Engineer: The target is HmuV, the hemin import ATP-binding protein from Burkholderiales, or possibly one domain of it: MLPARELARLVSWVPQQAGSAMALRVLDMVLLGRAPHRRRGSAGHDMRIALAAIERLALQTLALRPFDQLSGGERQRVMLARAIAQEGKLMLLDEPTSDLDLRHQIEAMQAVREIARSRGAAMLVAIHDLALAARFADRLALLAGGRIHADGPWQQVLTPANIRAVYGVDAIVGSDGGIPYVIPVGAGA

The starting design is a 65-residue minibinder: MPKVFIYINKKLAKEIAEELKKIAKKNGIDLSKLLEIDDNVSSDDEDIKDILKLVDYFSKLKKKN

Co-folded model of the target and the binder:
Amino acid sequence: MLPARELARLVSWVPQQAGSAMALRVLDMVLLGRAPHRRRGSAGHDMRIALAAIERLALQTLALRPFDQLSGGERQRVMLARAIAQEGKLMLLDEPTSDLDLRHQIEAMQAVREIARSRGAAMLVAIHDLALAARFADRLALLAGGRIHADGPWQQVLTPANIRAVYGVDAIVGSDGGIPYVIPVGAGA
Amino acid sequence: MPKVFIYINKKLAKEIAEELKKIAKKNGIDLSKLLEIDDNVSSDDEDIKDILKLVDYFSKLKKKN
């Protein structure tokens, strides 16, 4: 038997894709985050939590709009609000920036970090972009072949040797003004 | 496929690892049989490693349902 309810109270999942065909209103989508906590008499409390999450992500004017009418960035904020309403201490985000342009990628990661720190939650985020990962991480874990290949501060994990071993490419790695960069320069021989 | 995971707000790692371990113990889950870690992985943050192992395990259970 799965410990689904206990786990859902500790861990919030934000999927890579939110199901673009959903016609639920934003408020209803955010209220779905309360499912692990629902009990008889909890509806008023759950509504207050959902509305607070909507306010935190500046979604007040969109609360009654169908989710499928939102922009990608707006949908991302709604999914984050749902995860906030779930009140998990750990939030799992699966490639939350994958369909966003550069500006929105930065804005999304800034929001994720701010939410984690302001609410006292931790985030575990799957990211393809190595430089973006390095910029926002307290720690990185590099998984390959079903194993944790390396774990630690980004400088110890995103080395040319590790990138070559895991991705098969040569790369230049460094930082400028405290901002990391990872520049692929060729496929490995 | 290689994947990169980042962890934000690592100061909560101990608390979160302990809560996940409580759930695992209650359900009879043996941490020693979970995700392997290469020898070159730092041992400084065992709480983060425990979090990764348990999250991977629980994620697989969720997919089955």

How does it sit on the target?

Analyst: The models cannot place it with confidence. All structures and binding effects here are inferred by computation, and none is an experimental observation.

Engineer: Each trial alters the working design, the best so far, which for now is the starting sequence. Tell me if L61I compromises binding.

Analyst: No, predicted binding is about the same. The replacement moves a side-chain branch closer to the backbone in the binder's second helix. This variant can be placed on the target, but I61 makes no lasting contact, which may be why it matters little. The working design stays.

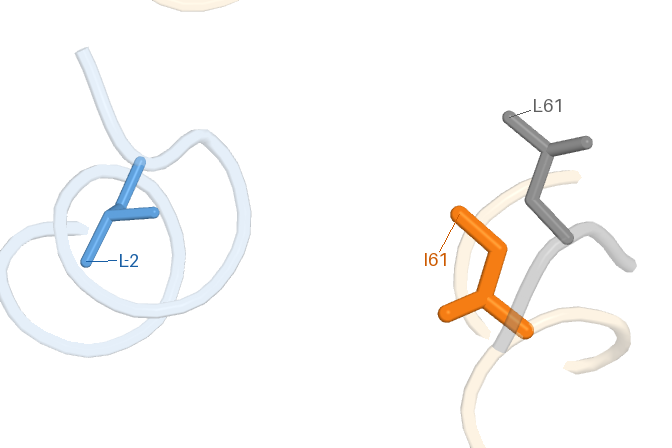
L61I near target L2, with the old side chain gray, the new one orange and target residues blue, as in all the close-ups. The close-ups each come from a single predicted structure, whose polar contacts are dashed; some don't hold up in repeat predictions, and the text doesn't count them.

Engineer: Would I48Y+L61M be a stronger or a weaker candidate?

Analyst: Neither; it is predicted to be about equivalent. Both positions are in the second helix. Y48 lies against target R139, A141 and D151 and hydrogen-bonds to the A141 backbone, which isoleucine's side chain cannot do. M61 touches target L2. These plausible contacts bring no clear advantage, and neither replacement is kept.

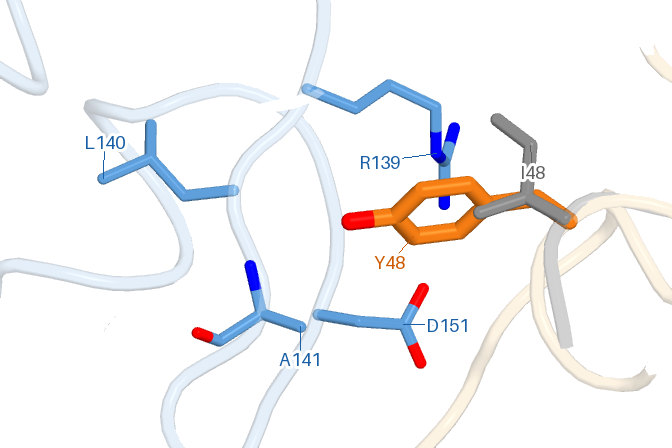
I48Y with target R139, L140, A141 and D151.

Engineer: Does Y7P+I16M+L20F+L61I lose or gain affinity?

Analyst: It loses predicted affinity and has no reliable pose, so it is dropped. Position 7 is in the binder's strand, and proline lacks the backbone NH used in strand pairing. That makes it a suspect, but the changes at 16 and 20 in the first helix could also contribute.

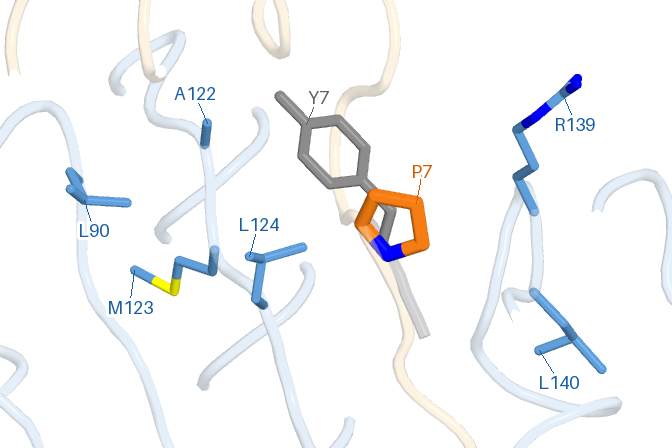
Y7P with target L90, A122, M123, L124, R139 and L140.

Engineer: What would you expect from I6Q+I16A?

Analyst: Expect roughly unchanged binding. In the binder's strand, Q6 forms a backbone hydrogen bond with target V125 and rests against V125, I127 and A137, rather nonpolar company for an amide. In the first helix, the small A16 touches target L90. With no net benefit, the working design stays.

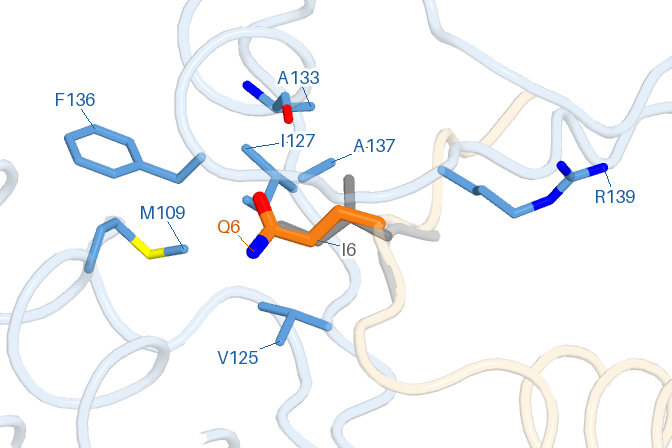
I6Q with surrounding target residues, including V125, I127, F136 and A137.

Engineer: What's the binding verdict on Y7E+I8V+N27R+E36K?

Analyst: Unfavorable: weaker predicted binding. The strand trades an aromatic ring for a charge and loses a little bulk at 8, while the first helix gains a positive charge and loop position 36 reverses its charge. Without a dependable pose, no contacts single out a cause. The set is discarded.

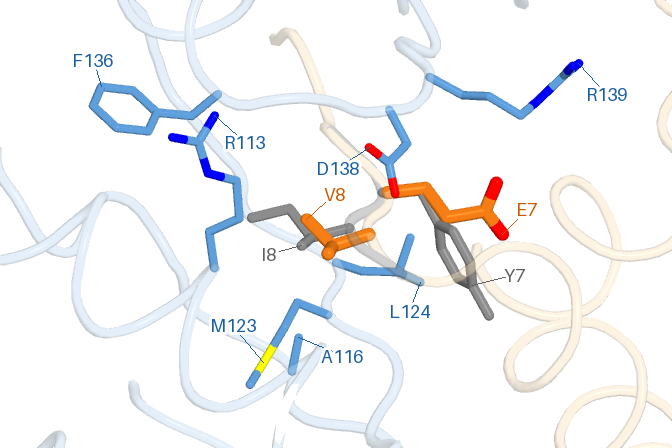
I8V and Y7E with nearby target residues, including R113, M123, L124 and R139.

Engineer: Tell me if L52V+L61Y compromises binding.

Analyst: No, modelled binding holds about level. In the second helix, V52 is smaller than leucine but still hydrophobic, and it nestles against target L143 and I148. Y61 finds no consistent partner. Neither is carried forward.

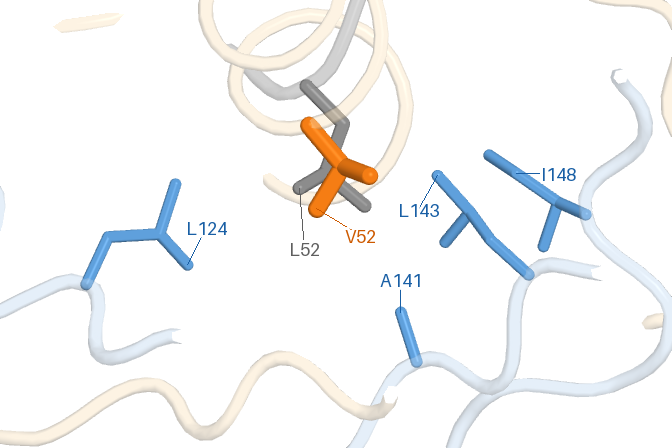
L52V with target L124, A141, L143 and I148.

Engineer: Would L52K be a stronger or a weaker candidate?

Analyst: Weaker, the prediction suggests, and its placement is uncertain. Valine here meets nonpolar target residues, so a reasonable inference is that this face of the helix accepts hydrocarbon more readily than a charge. The working design keeps L52.

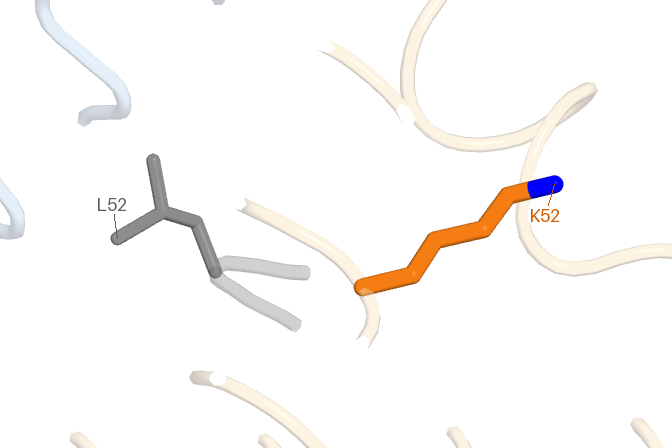
L52K with the old binder laid onto the new pose, where no target residue is near enough to be drawn.

Engineer: Does N9V+N27Q+E36M+I37L lose or gain affinity?

Analyst: It loses predicted affinity and is set aside. The binder's loops give up an amide at 9 and a negative charge at 36 and change shape at 37, while the amide at 27 lengthens. Losing polar groups could matter, but no trustworthy pose is available to show it.

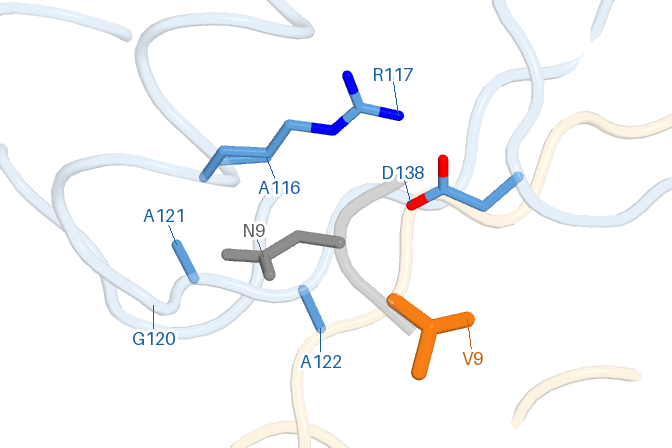
N9V with nearby target residues, including A116, A121, A122 and D138.

Engineer: What would you expect from K49L?

Analyst: Expect stronger binding, probably. The binder now has a defined pose, with L49 in its second helix against target I148 and D151. Leucine suits the nonpolar I148, though lysine's long stem could serve there too, so the contact alone doesn't explain the gain. This becomes the working design.

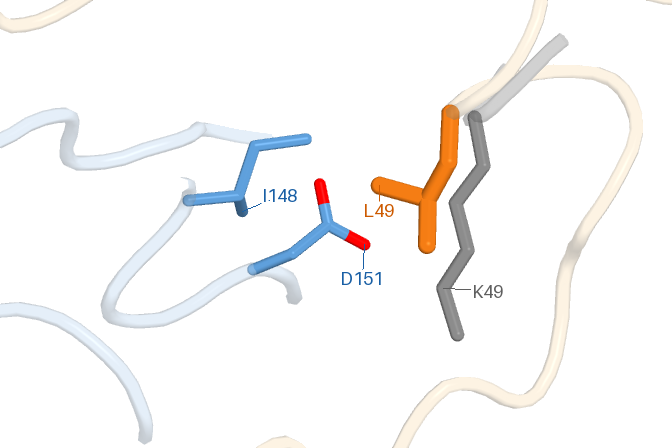
K49L with target I148 and D151.

Engineer: What's the binding verdict on Y7M+E19D?

Analyst: Unfavorable: predicted binding weakens and the pose becomes uncertain. In the working design, Y7 lies against target L124 and R139 and makes backbone hydrogen bonds with D138 and R139. E19, in the first helix, touches target L10 and forms a salt bridge with K89. Flexible methionine may brace the strand less well than a ring, and aspartate may be too short for the bridge. Either could be responsible, and both are rejected.

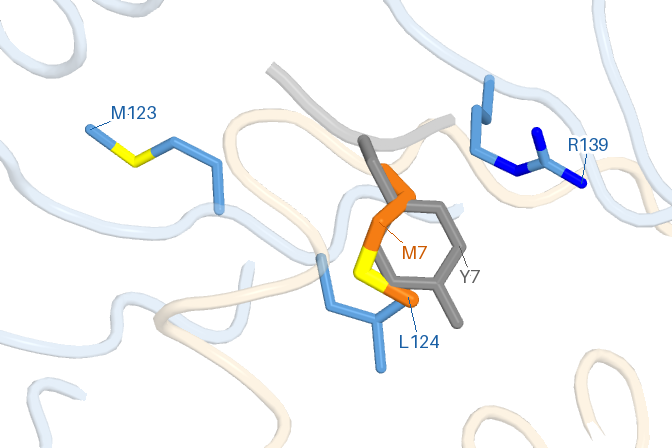
Y7M with target M123, L124 and R139.

Engineer: Tell me if Y7F+S59L compromises binding.

Analyst: It doesn't; it strengthens predicted binding. F7 keeps the ring and the backbone bonds to target D138 and R139, but its side chain now meets A122 instead of L124 and R139. In the second helix, S59 has no regular partner, whereas L59 reaches target L92.

Elsewhere, binder E15 gains a salt bridge with target K89, binder I48 meets R139, and binder K10 is no longer close to that arginine's like charge. Better nonpolar packing may help, but the credit cannot be divided. Both replacements join the working design.

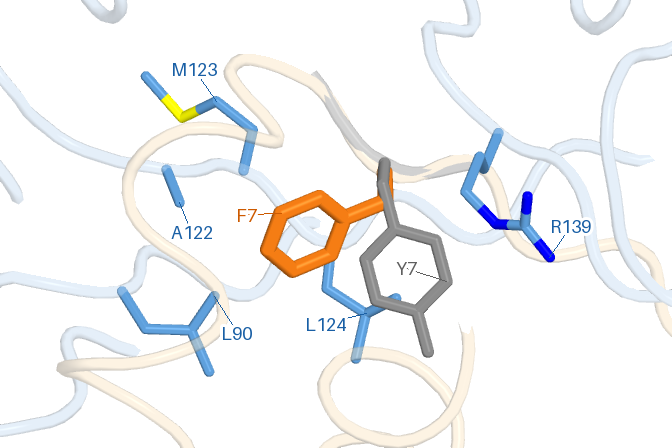
Y7F with target L90, A122, M123, L124 and R139.

Engineer: Would V4A+I37V+V55A+F58W be a stronger or a weaker candidate?

Analyst: Stronger, by prediction. In the strand, A4 keeps the backbone bond to target I127 but gives up valine's contacts with L130 and L140. Loop position 37 trades packing against target I148 for a backbone hydrogen bond to R147. In the second helix, A55 still touches target L92 and L124, and the larger W58 adds L92 to phenylalanine's contact with L7.

Binder K63 also gains a salt bridge with target D94, and F7 regains L124, although K10 is near R139 again. Trimming some side chains while enlarging another may improve the fit. All four are kept as a group.

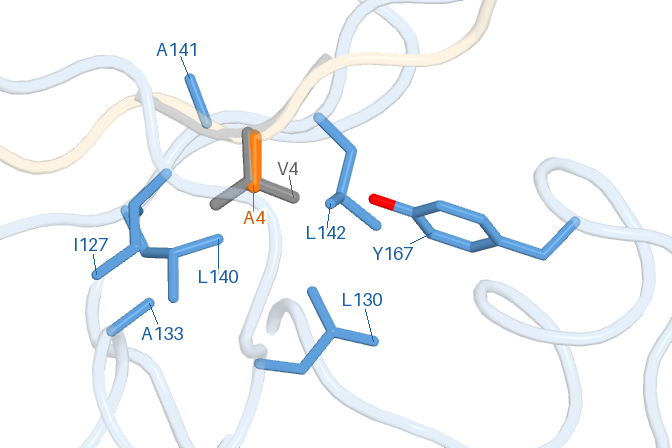
V4A with surrounding target residues, including I127, L130 and L140.

Engineer: Does L20Y+L54Y lose or gain affinity?

Analyst: It loses a great deal of predicted affinity. In the first helix, L20 touches target L10, while Y20 spreads across L7, L10, V11 and L90. Position 54, in the second helix, stays largely clear of the target as either residue, and binder F7 loses its contact with L124. The contacts alone don't account for so large a drop. The pair is rejected.

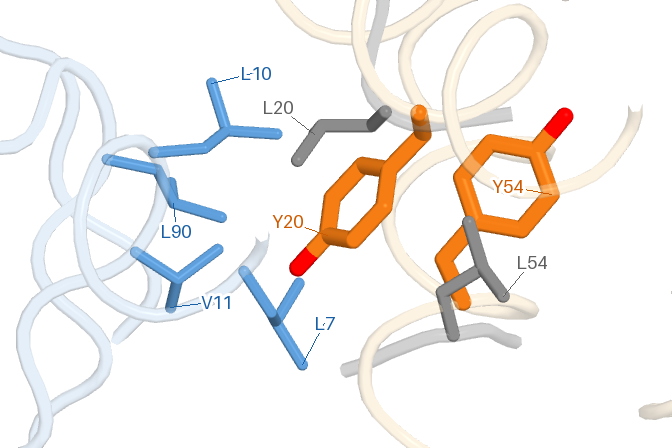
L20Y and L54Y with target L7, L10, V11 and L90.

Engineer: What would you expect from L20Y alone?

Analyst: Expect weaker binding, though the loss is smaller than with the pair. Y20 reaches the same target residues, and binder I23 now touches L10 as well. A bulky ring with a polar hydroxyl may suit this greasy patch poorly, however much it touches. The comparison also suggests that L54Y adds harm, perhaps through the binder's own fold. L20 stays.

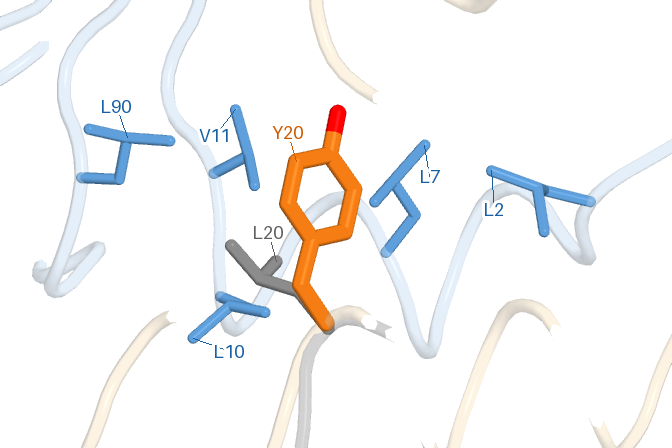
L20Y with target L2, L7, L10, V11 and L90.

Engineer: What's the binding verdict on L31K+D44E?

Analyst: Favorable: stronger predicted binding. Both positions are in binder loops. Residue 31 has no persistent target contact before or after, and E44 loses the salt bridge that D44 makes with target R139. Elsewhere, binder K10 picks up target D138 and I51 picks up L90, while F7 loses L124. Lysine may suit a solvent-facing loop better than leucine, but the contacts offer no clear explanation. Both replacements are carried forward.

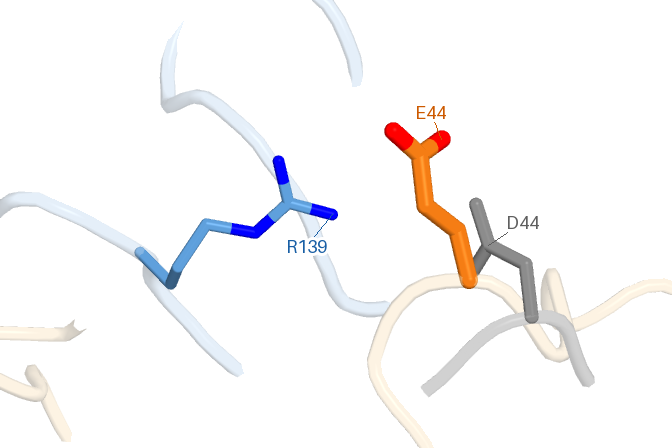
D44E with target R139.

Engineer: Tell me if L49K+L59S compromises binding.

Analyst: It doesn't; predicted binding improves, and both are kept. They restore the starting residues in the second helix. K49 retains leucine's contacts with target I148 and D151 and adds a salt bridge to D151. L59, by now resting against target W13, gives way to a serine that hydrogen-bonds to it. Binder W58 also gains target P3.

Since K49L helps earlier, the preference at 49 may depend on the rest of the binder, though this trial cannot separate it from the change at 59.

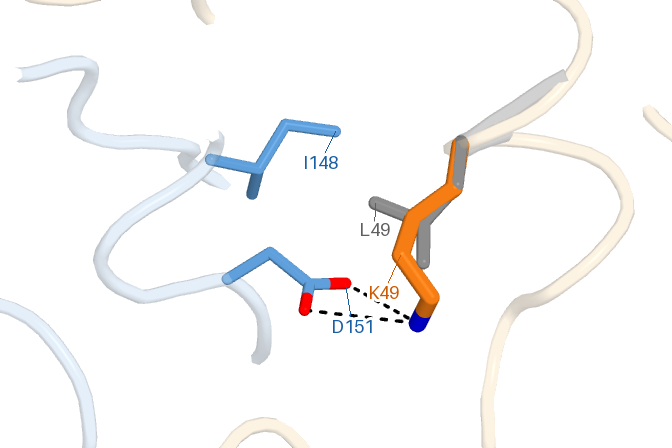
L49K with target I148 and D151.

Engineer: Which design is best overall?

Analyst: The one just reached, which differs from the start by V4A+Y7F+L31K+I37V+D44E+V55A+F58W. It is predicted to bind far better than the start, with a confidently modelled interface.

Its sequence is: MPKAFIFINKKLAKEIAEELKKIAKKNGIDKSKLLEVDDNVSSEDEDIKDILKLADYWSKLKKKN

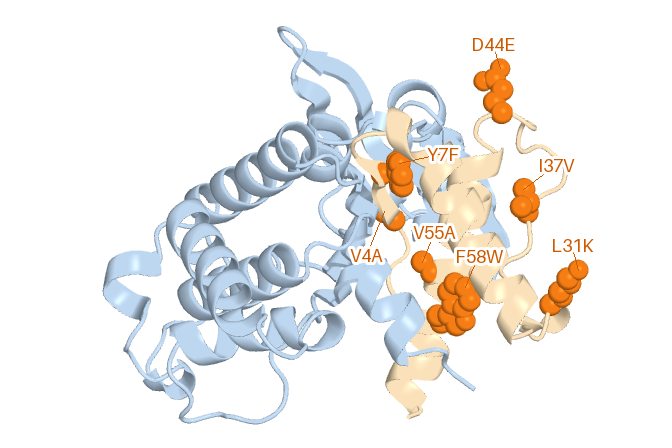
The final complex, with the target pale blue, the binder pale orange and side chains that differ from the start as orange spheres.

Engineer: What does this target want from a binder?

Analyst: The predictions favor a strand held by backbone hydrogen bonds on both sides. Binder residues 3 to 8 pair with target M123, V125 and I127 on one side and D138, R139, A141 and L143 on the other. Their side chains are mostly nonpolar: a small A4, aromatic F5 and F7, and branched I6 and I8. Binder loop residues 36 and 38 add backbone bonds around target I148.

The favored helices supply hydrophobic contacts of the right size: binder L20 on target L10, I16 and I51 on L90, L52 on L124 and I148, a small A55 on L92, and a large W58 on L2, P3 and L7.

Complementary charges surround these. Binder E15 and E19 meet target K89, E36 and D38 meet R147, D45 meets R139, and K26 meets E6. Position 49 can take leucine or lysine, with lysine pairing with D151 in the final design, where S59 hydrogen-bonds to target W13.

The predictions argue against lysine at 52 and tyrosine at 20, especially alongside tyrosine at 54. They also discourage losing the ring at 7, although that is only tried together with other replacements. Position 61 appears to offer little, and extra contacts are not in themselves a sign of better predicted binding.